# Designing a minibinder for O-acetyl-ADP-ribose deacetylase

The target is O-acetyl-ADP-ribose deacetylase from Ignavibacteria.

Target sequence: MLQTNINNSIIKIIIDDLTNLETEAIVFYAQSDLKLGSGFGNAIAIRGGASIQDELNTFNPISVTEAVITGAGDLKAGYIVHAVGPRFQEPKSDKKLAKTMHSVLKLADEKGIKRIAFPPMGTGFYGIPLDTSAQIMLNAISDYLSNKNNFSEVLICTMDNREYSAFEKNWLVKEKV

Starting binder: KIVRIELDIEGMSKSEAVDELREKFLDMLKEYDVDVMSEEGQEILEELKEKFDEAMENGEDELIFEYEVEN

All structures and changes in binding here are computed predictions, not measurements.

## Target F125 and the loop around R162

Q: Does the E16H/L48P variant show enhanced predicted affinity over the template, the best design so far?

A: No, diminished, and the variant cannot be placed reliably. In the template, binder E16 only grazes target R162, while L48 rests against target F125. Proline probably disrupts helix 2, although E16H may also contribute.

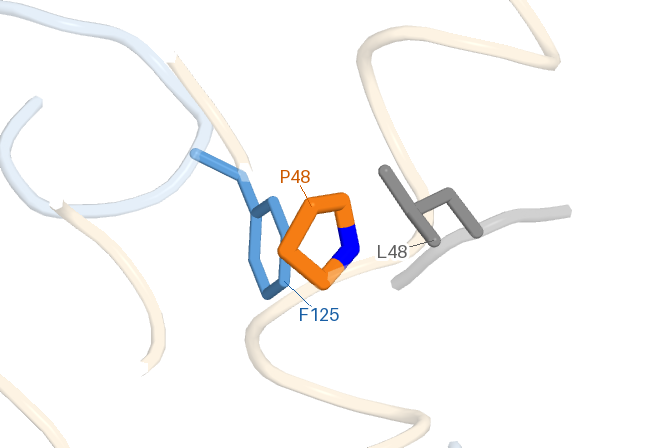
L48P beside target F125, with the variant laid onto the template's pose (old side chain gray, new orange, target blue). Here and below, any dashes link polar atoms that lie close in one sampled model; a bond that most other predictions lack is treated as absent in the text.

Q: Compare S13V/M37N with the template: which is predicted to bind more tightly?

A: The variant, which becomes the template. Loop residue V13 keeps serine's contact with target D160 and adds R162. In another loop, N37 trades methionine's contact with target Q89 for a hydrogen bond to the F88 backbone. These gains apparently outweigh binder R22 and F25 leaving target F88, and E46 losing its bond to target Q31.

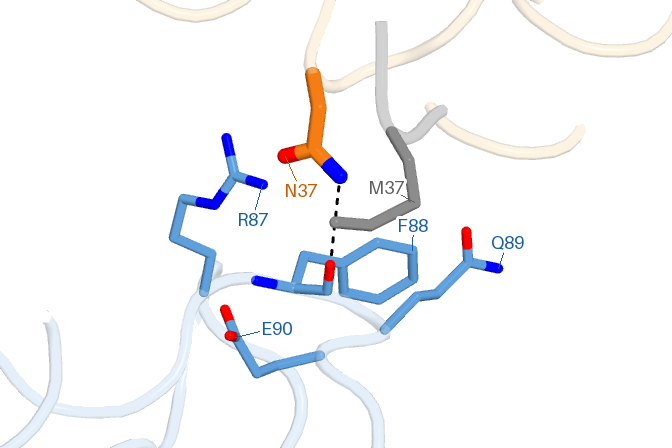
M37N beside target R87, F88, Q89 and E90.

Q: Does V13W/S15Q/E46S represent an improvement in predicted binding?

A: No, a large regression, with no dependable pose. Template V13 touches target D160 and R162, S15 in helix 1 hydrogen-bonds to both, and E46 in helix 2 bonds to the target's S38 backbone. Larger residues may crowd the first site, while serine may fall short of the second.

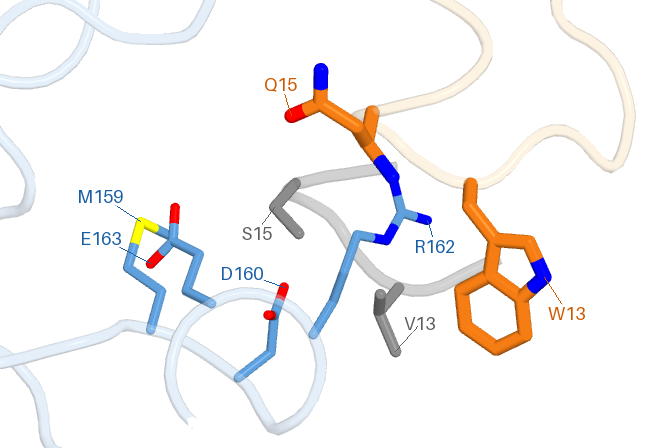
S15Q and V13W near target M159, D160, R162 and E163.

Q: Is V13S/V18F a weaker or stronger partner for the target?

A: Much weaker, the prediction suggests, and its placement is uncertain. Serine 13 merely restores the starting residue, so suspicion falls on V18F. Valine in helix 1 fits against target G124 and F125, where a ring may lack room.

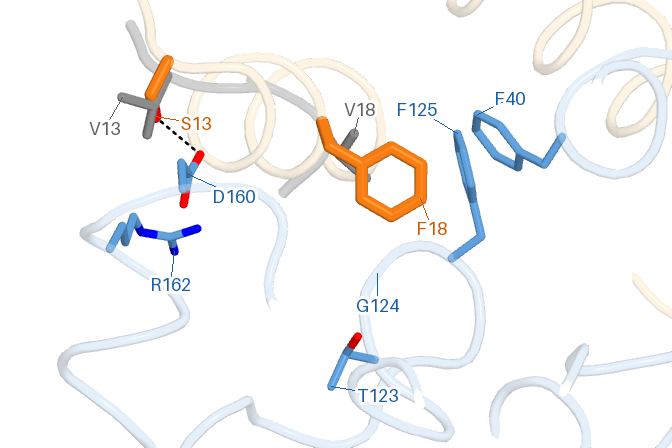
V18F and V13S near target G124, F125, D160 and R162.

## The aromatic patch: target F88, F125 and Y126

Q: Any binding benefit from R22H/L45F?

A: Yes, a predicted benefit, and both substitutions carry forward. In helix 1, R22 bonds to the target's G124 backbone; H22 instead bonds to the F125 backbone and touches F88 and F125. In helix 2, L45 meets only target F125, whereas F45 also reaches F88 and Y126. Rings plausibly suit this aromatic surface.

The binder also shifts. Its V13 and K14 leave the target, while F25 regains target F88, V36 meets target Q89, and Q42 bonds to the F88 backbone.

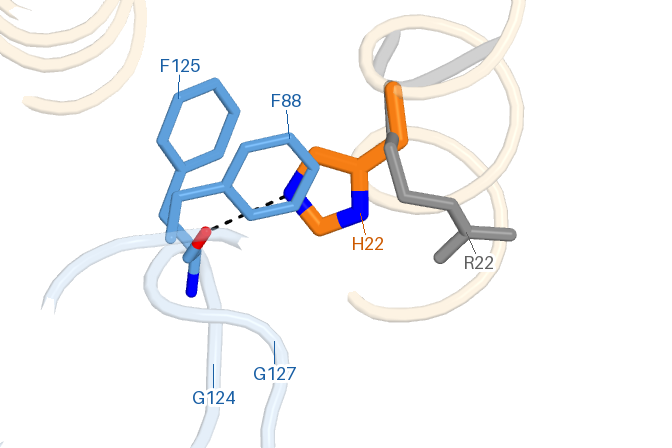
R22H among target F88, G124, F125 and G127, with the old binder laid onto the new pose.

Q: Identify the impact of L26Y/F45R/E50D on binding strength.

A: Predicted strength decreases sharply, and no reliable pose emerges. Template L26 lies against target F88, F45 among the target's rings, and E50 beside target S38. Putting a charge in place of F45 seems the likeliest cause, though it is not isolated.

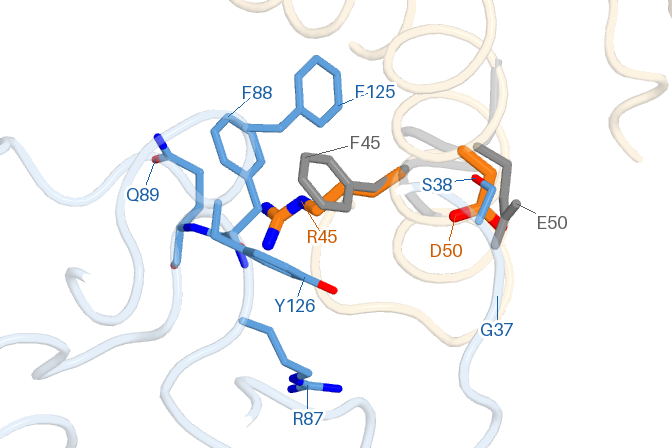
F45R and E50D near target S38, F88, F125 and Y126, with the variant laid onto the template's pose.

## Helix 2 beside target Q31 and S38

Q: Does E46V/K49I/E50S show enhanced predicted affinity?

A: No, diminished. V46 loses glutamate's hydrogen bond to target Y126 and hardly reaches Q31. I49 keeps target F125 but drops Y126, S50 only brushes target S38, and binder L48 leaves F125. The shorter side chains seem to leave helix 2 poorly supported.

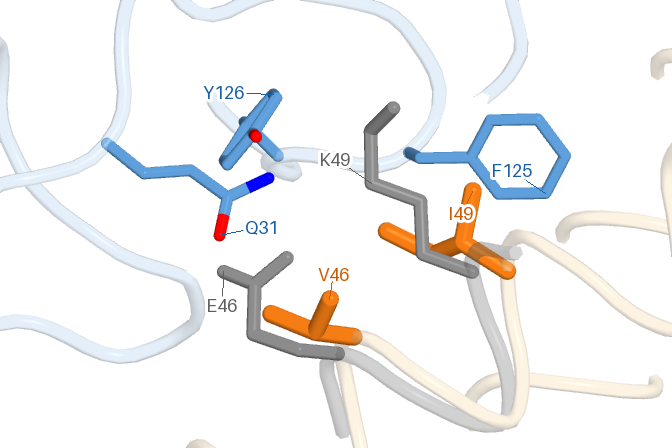
K49I and E46V beside target Q31, F125 and Y126.

Q: Compare V18I/E50D with the template: which is expected to bind more tightly?

A: The variant, now the template. V18 touches only target F125 in this pose, and the slightly larger isoleucine reaches G124 too. D50 keeps glutamate's contact with target S38 and adds a hydrogen bond. Either could account for the gain.

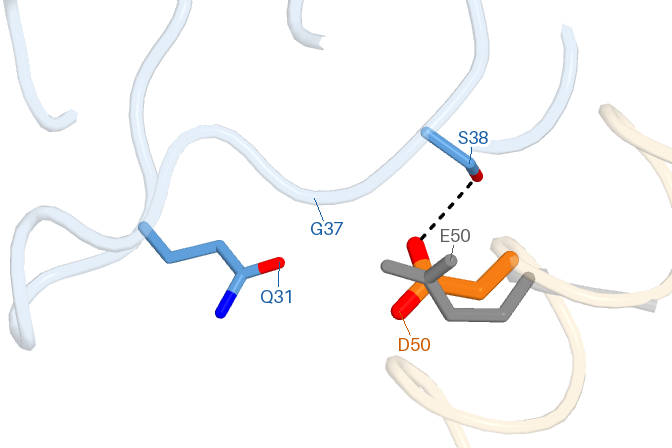
E50D beside target Q31, G37 and S38.

Q: Does S15D/E46L/G59D represent an improvement in predicted binding?

A: Yes, an improvement, and all three are kept. Binder S15 has no lasting contact since the shift, but aspartate forms a salt bridge with positively charged target R162. L46 stays against target Q31 while giving up glutamate's bond to Y126. Loop position 59 remains off the interface. The salt bridge is a plausible source of the gain.

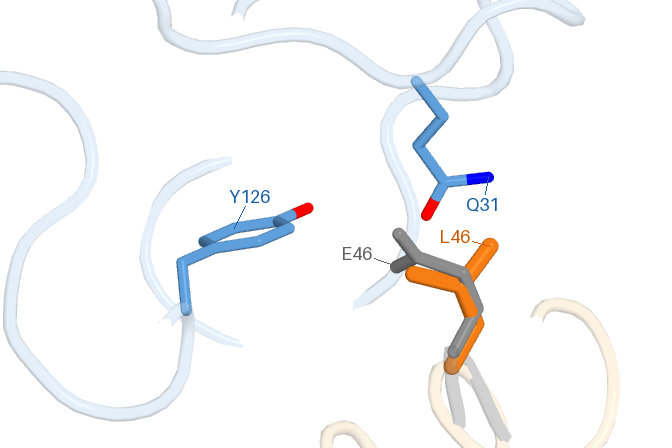
E46L beside target Q31 and Y126.

## The outer surface and the aromatic patch

Q: Is K1S/E40K/E62T a weaker or stronger partner?

A: Apparently neither, by prediction, so the template stays. These positions, in strand 1, helix 2 and strand 2, have no steady contact with the target before or after.

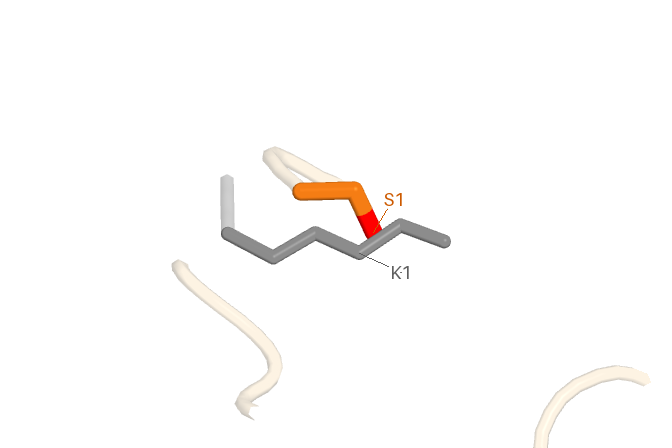
K1S, with no target residue close enough to draw.

Q: Any binding benefit from H22R/D50E?

A: None; it is a large predicted liability. R22 still touches target F88 and F125, but its hydrogen bond moves from the F125 backbone to G124. E50 touches target S38 without aspartate's hydrogen bond. Either reversal could be responsible.

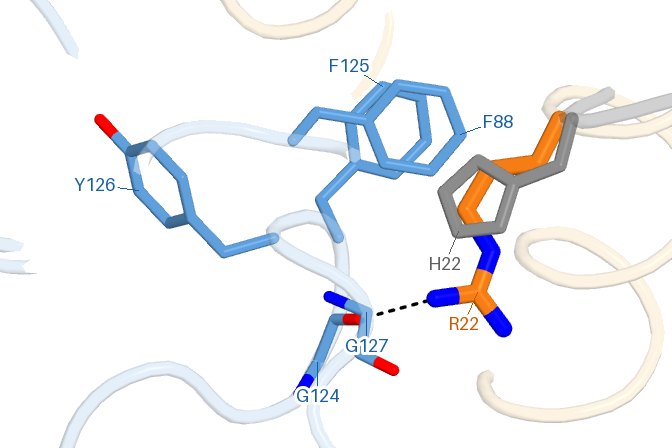
H22R among target F88, G124, F125, Y126 and G127.

Q: Identify the impact of L21Q/L26W/F45Y on binding strength.

A: Modelled strength falls steeply, and the binder finds no convincing position. Template L21 meets target F125, L26 meets F88, and F45 meets both. Added polarity at 21 and 45, or bulk at 26, may spoil this hydrophobic fit.

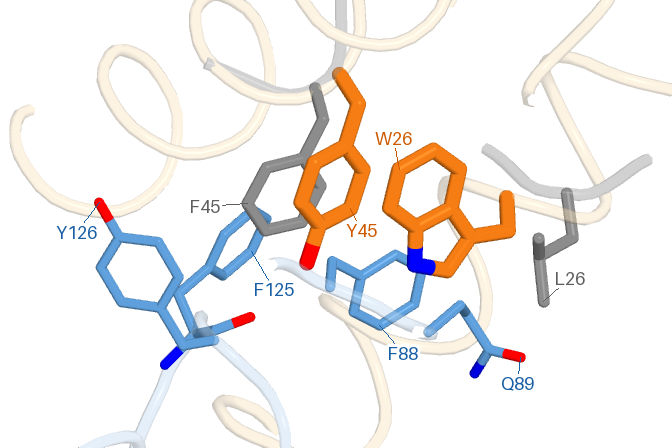
F45Y and L26W near target F88, F125 and Y126, with the variant laid onto the template's pose.

Q: Does H22R/D33K/L46E show enhanced predicted affinity?

A: No, greatly diminished. Binder loop position 33 stays clear of the target, and E46 recovers its bond to target Y126. R22 again bonds to target G124 instead of F125. H22R is shared by two large losses, suggesting that this pose favors the compact histidine.

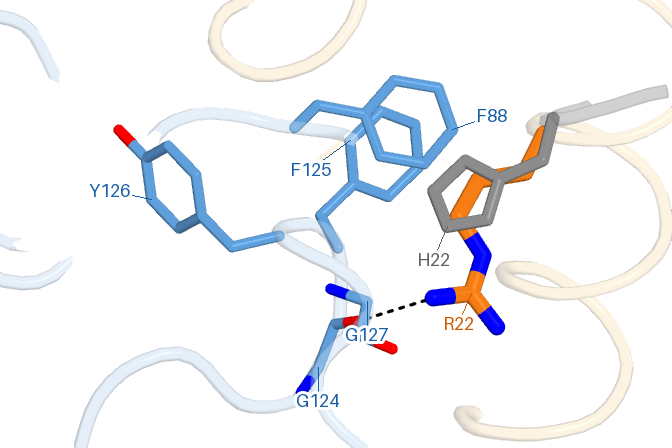
H22R beside target F88, G124, F125 and Y126.

## The binder's helices around target F88 and F125

Q: Compare L21V/Q42M with the template: which is predicted to bind more tightly?

A: The template, by a wide margin. V21 retains leucine's contact with target F125. In helix 2, M42 still touches target R87 but lacks the amide with which glutamine bonds to the F88 backbone. Binder V36 also loses target F88.

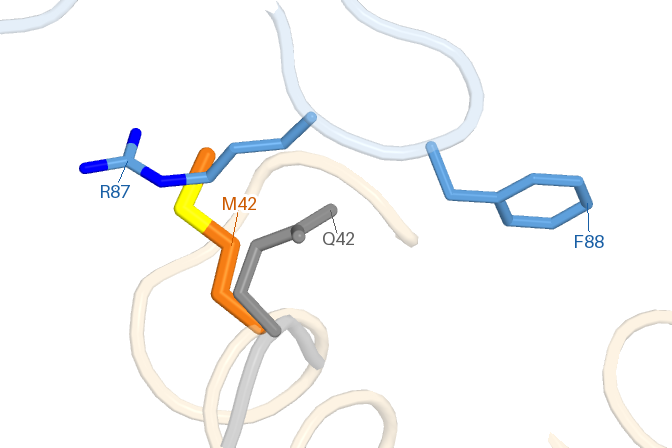
Q42M beside target R87 and F88.

Q: Does I18V/L21Q/F52N represent an improvement in predicted binding?

A: No, a large regression. V18 loses target G124, Q21 no longer holds target F125, and N52 in helix 2 offers that ring a small polar amide in place of phenylalanine. Together they probably thin the hydrophobic shell around F125.

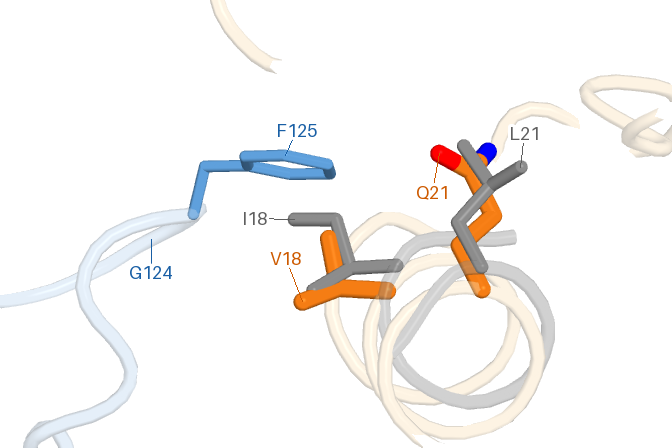
I18V and L21Q beside target G124 and F125.

Q: Is L21V/D50S a weaker or stronger partner?

A: Neither, the model suggests, and the template stands. V21 still meets target F125, while S50 loses aspartate's hydrogen bond and scarcely reaches target S38. That bond therefore looks dispensable. Tolerance of L21V also points to Q42M as the cause of the L21V/Q42M loss.

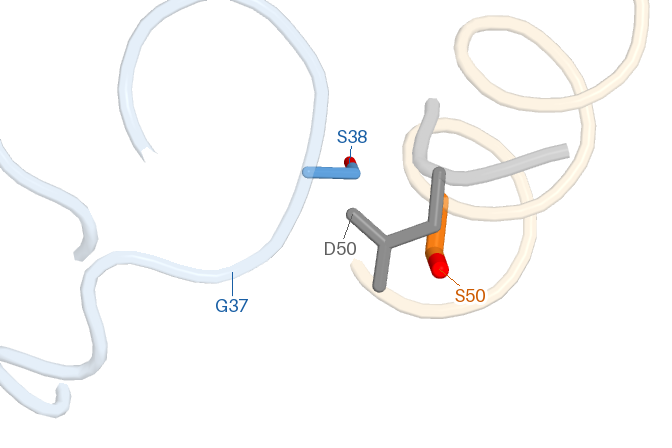
D50S beside target G37 and S38.

## The binder's periphery and helix 1

Q: Any binding benefit from V13T/D19K/E39D?

A: Yes, a predicted benefit, making this the template. These positions, in a loop, helix 1 and helix 2, make no steady target contact in either design, so the contacts do not explain the gain.

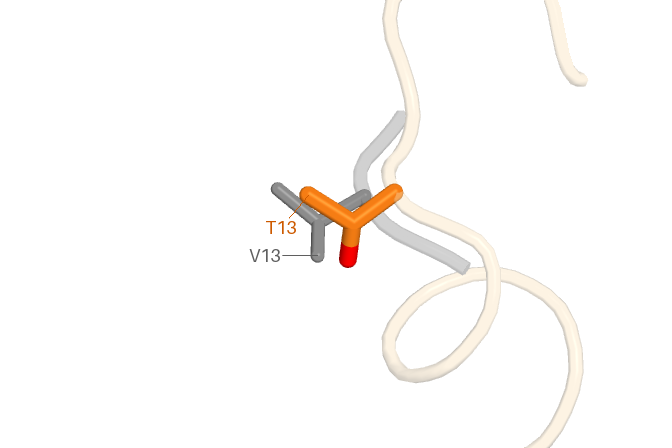
V13T, with no target residue close enough to draw.

Q: Identify the impact of L21V/E47L on binding strength.

A: Predicted strength is essentially unaffected, and neither substitution is kept. Valine again preserves leucine's contact with target F125, and position 47 in helix 2 stays off the interface.

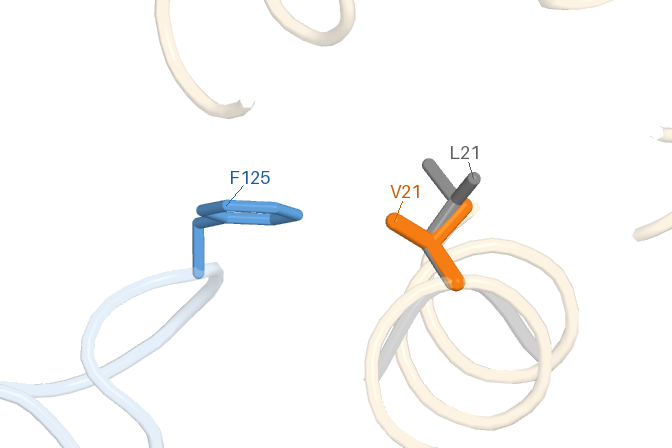
L21V beside target F125.

## What this target wants

The best design is the V13T/D19K/E39D variant. It has a confidently modelled interface and is predicted to bind far better than the starting binder.

Final binder: KIVRIELDIEGMTKDEAIKELHEKFLDMLKEYDVDVNSDEGQEIFLELKDKFDEAMENDEDELIFEYEVEN

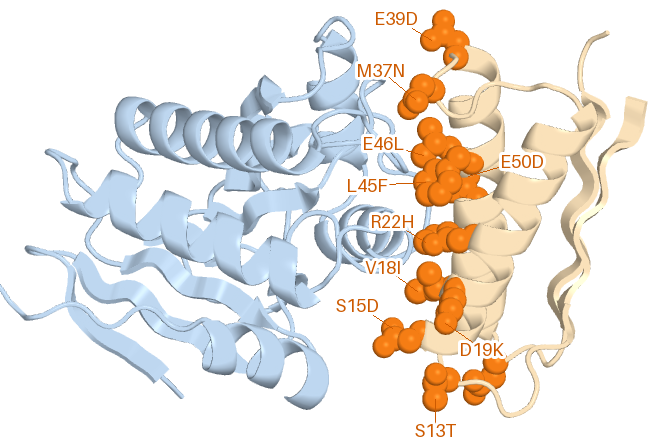
The final complex, with the target pale blue, the binder pale orange and side chains that differ from the start as orange spheres.

The predictions favor a close hydrophobic fit around the target's rings. Binder I18, L21, L48, F52 and the long side chain of K49 surround target F125, while F25, L26 and V36 cover target F88. Binder H22 and F45 bridge both rings. Position 18 appears to suit a branched aliphatic residue, 21 leucine or valine, 22 histidine and 45 phenylalanine.

Among polar contacts, they favor binder H22 bonding to the target's F125 backbone, Q42 bonding to its F88 backbone, and an acidic residue at 15 facing target R162. Binder D50 and D53 bond to target S38, though serine is tolerated at 50, and leucine suffices at 46 beside target Q31.

The predictions argue against proline in helix 2, bulky rings at binder positions 18 and 26, polar replacements at 21, 45 and 52, a return to arginine at 22, and loss of the amide at 42. Because substitutions always come in groups, these preferences remain inferences.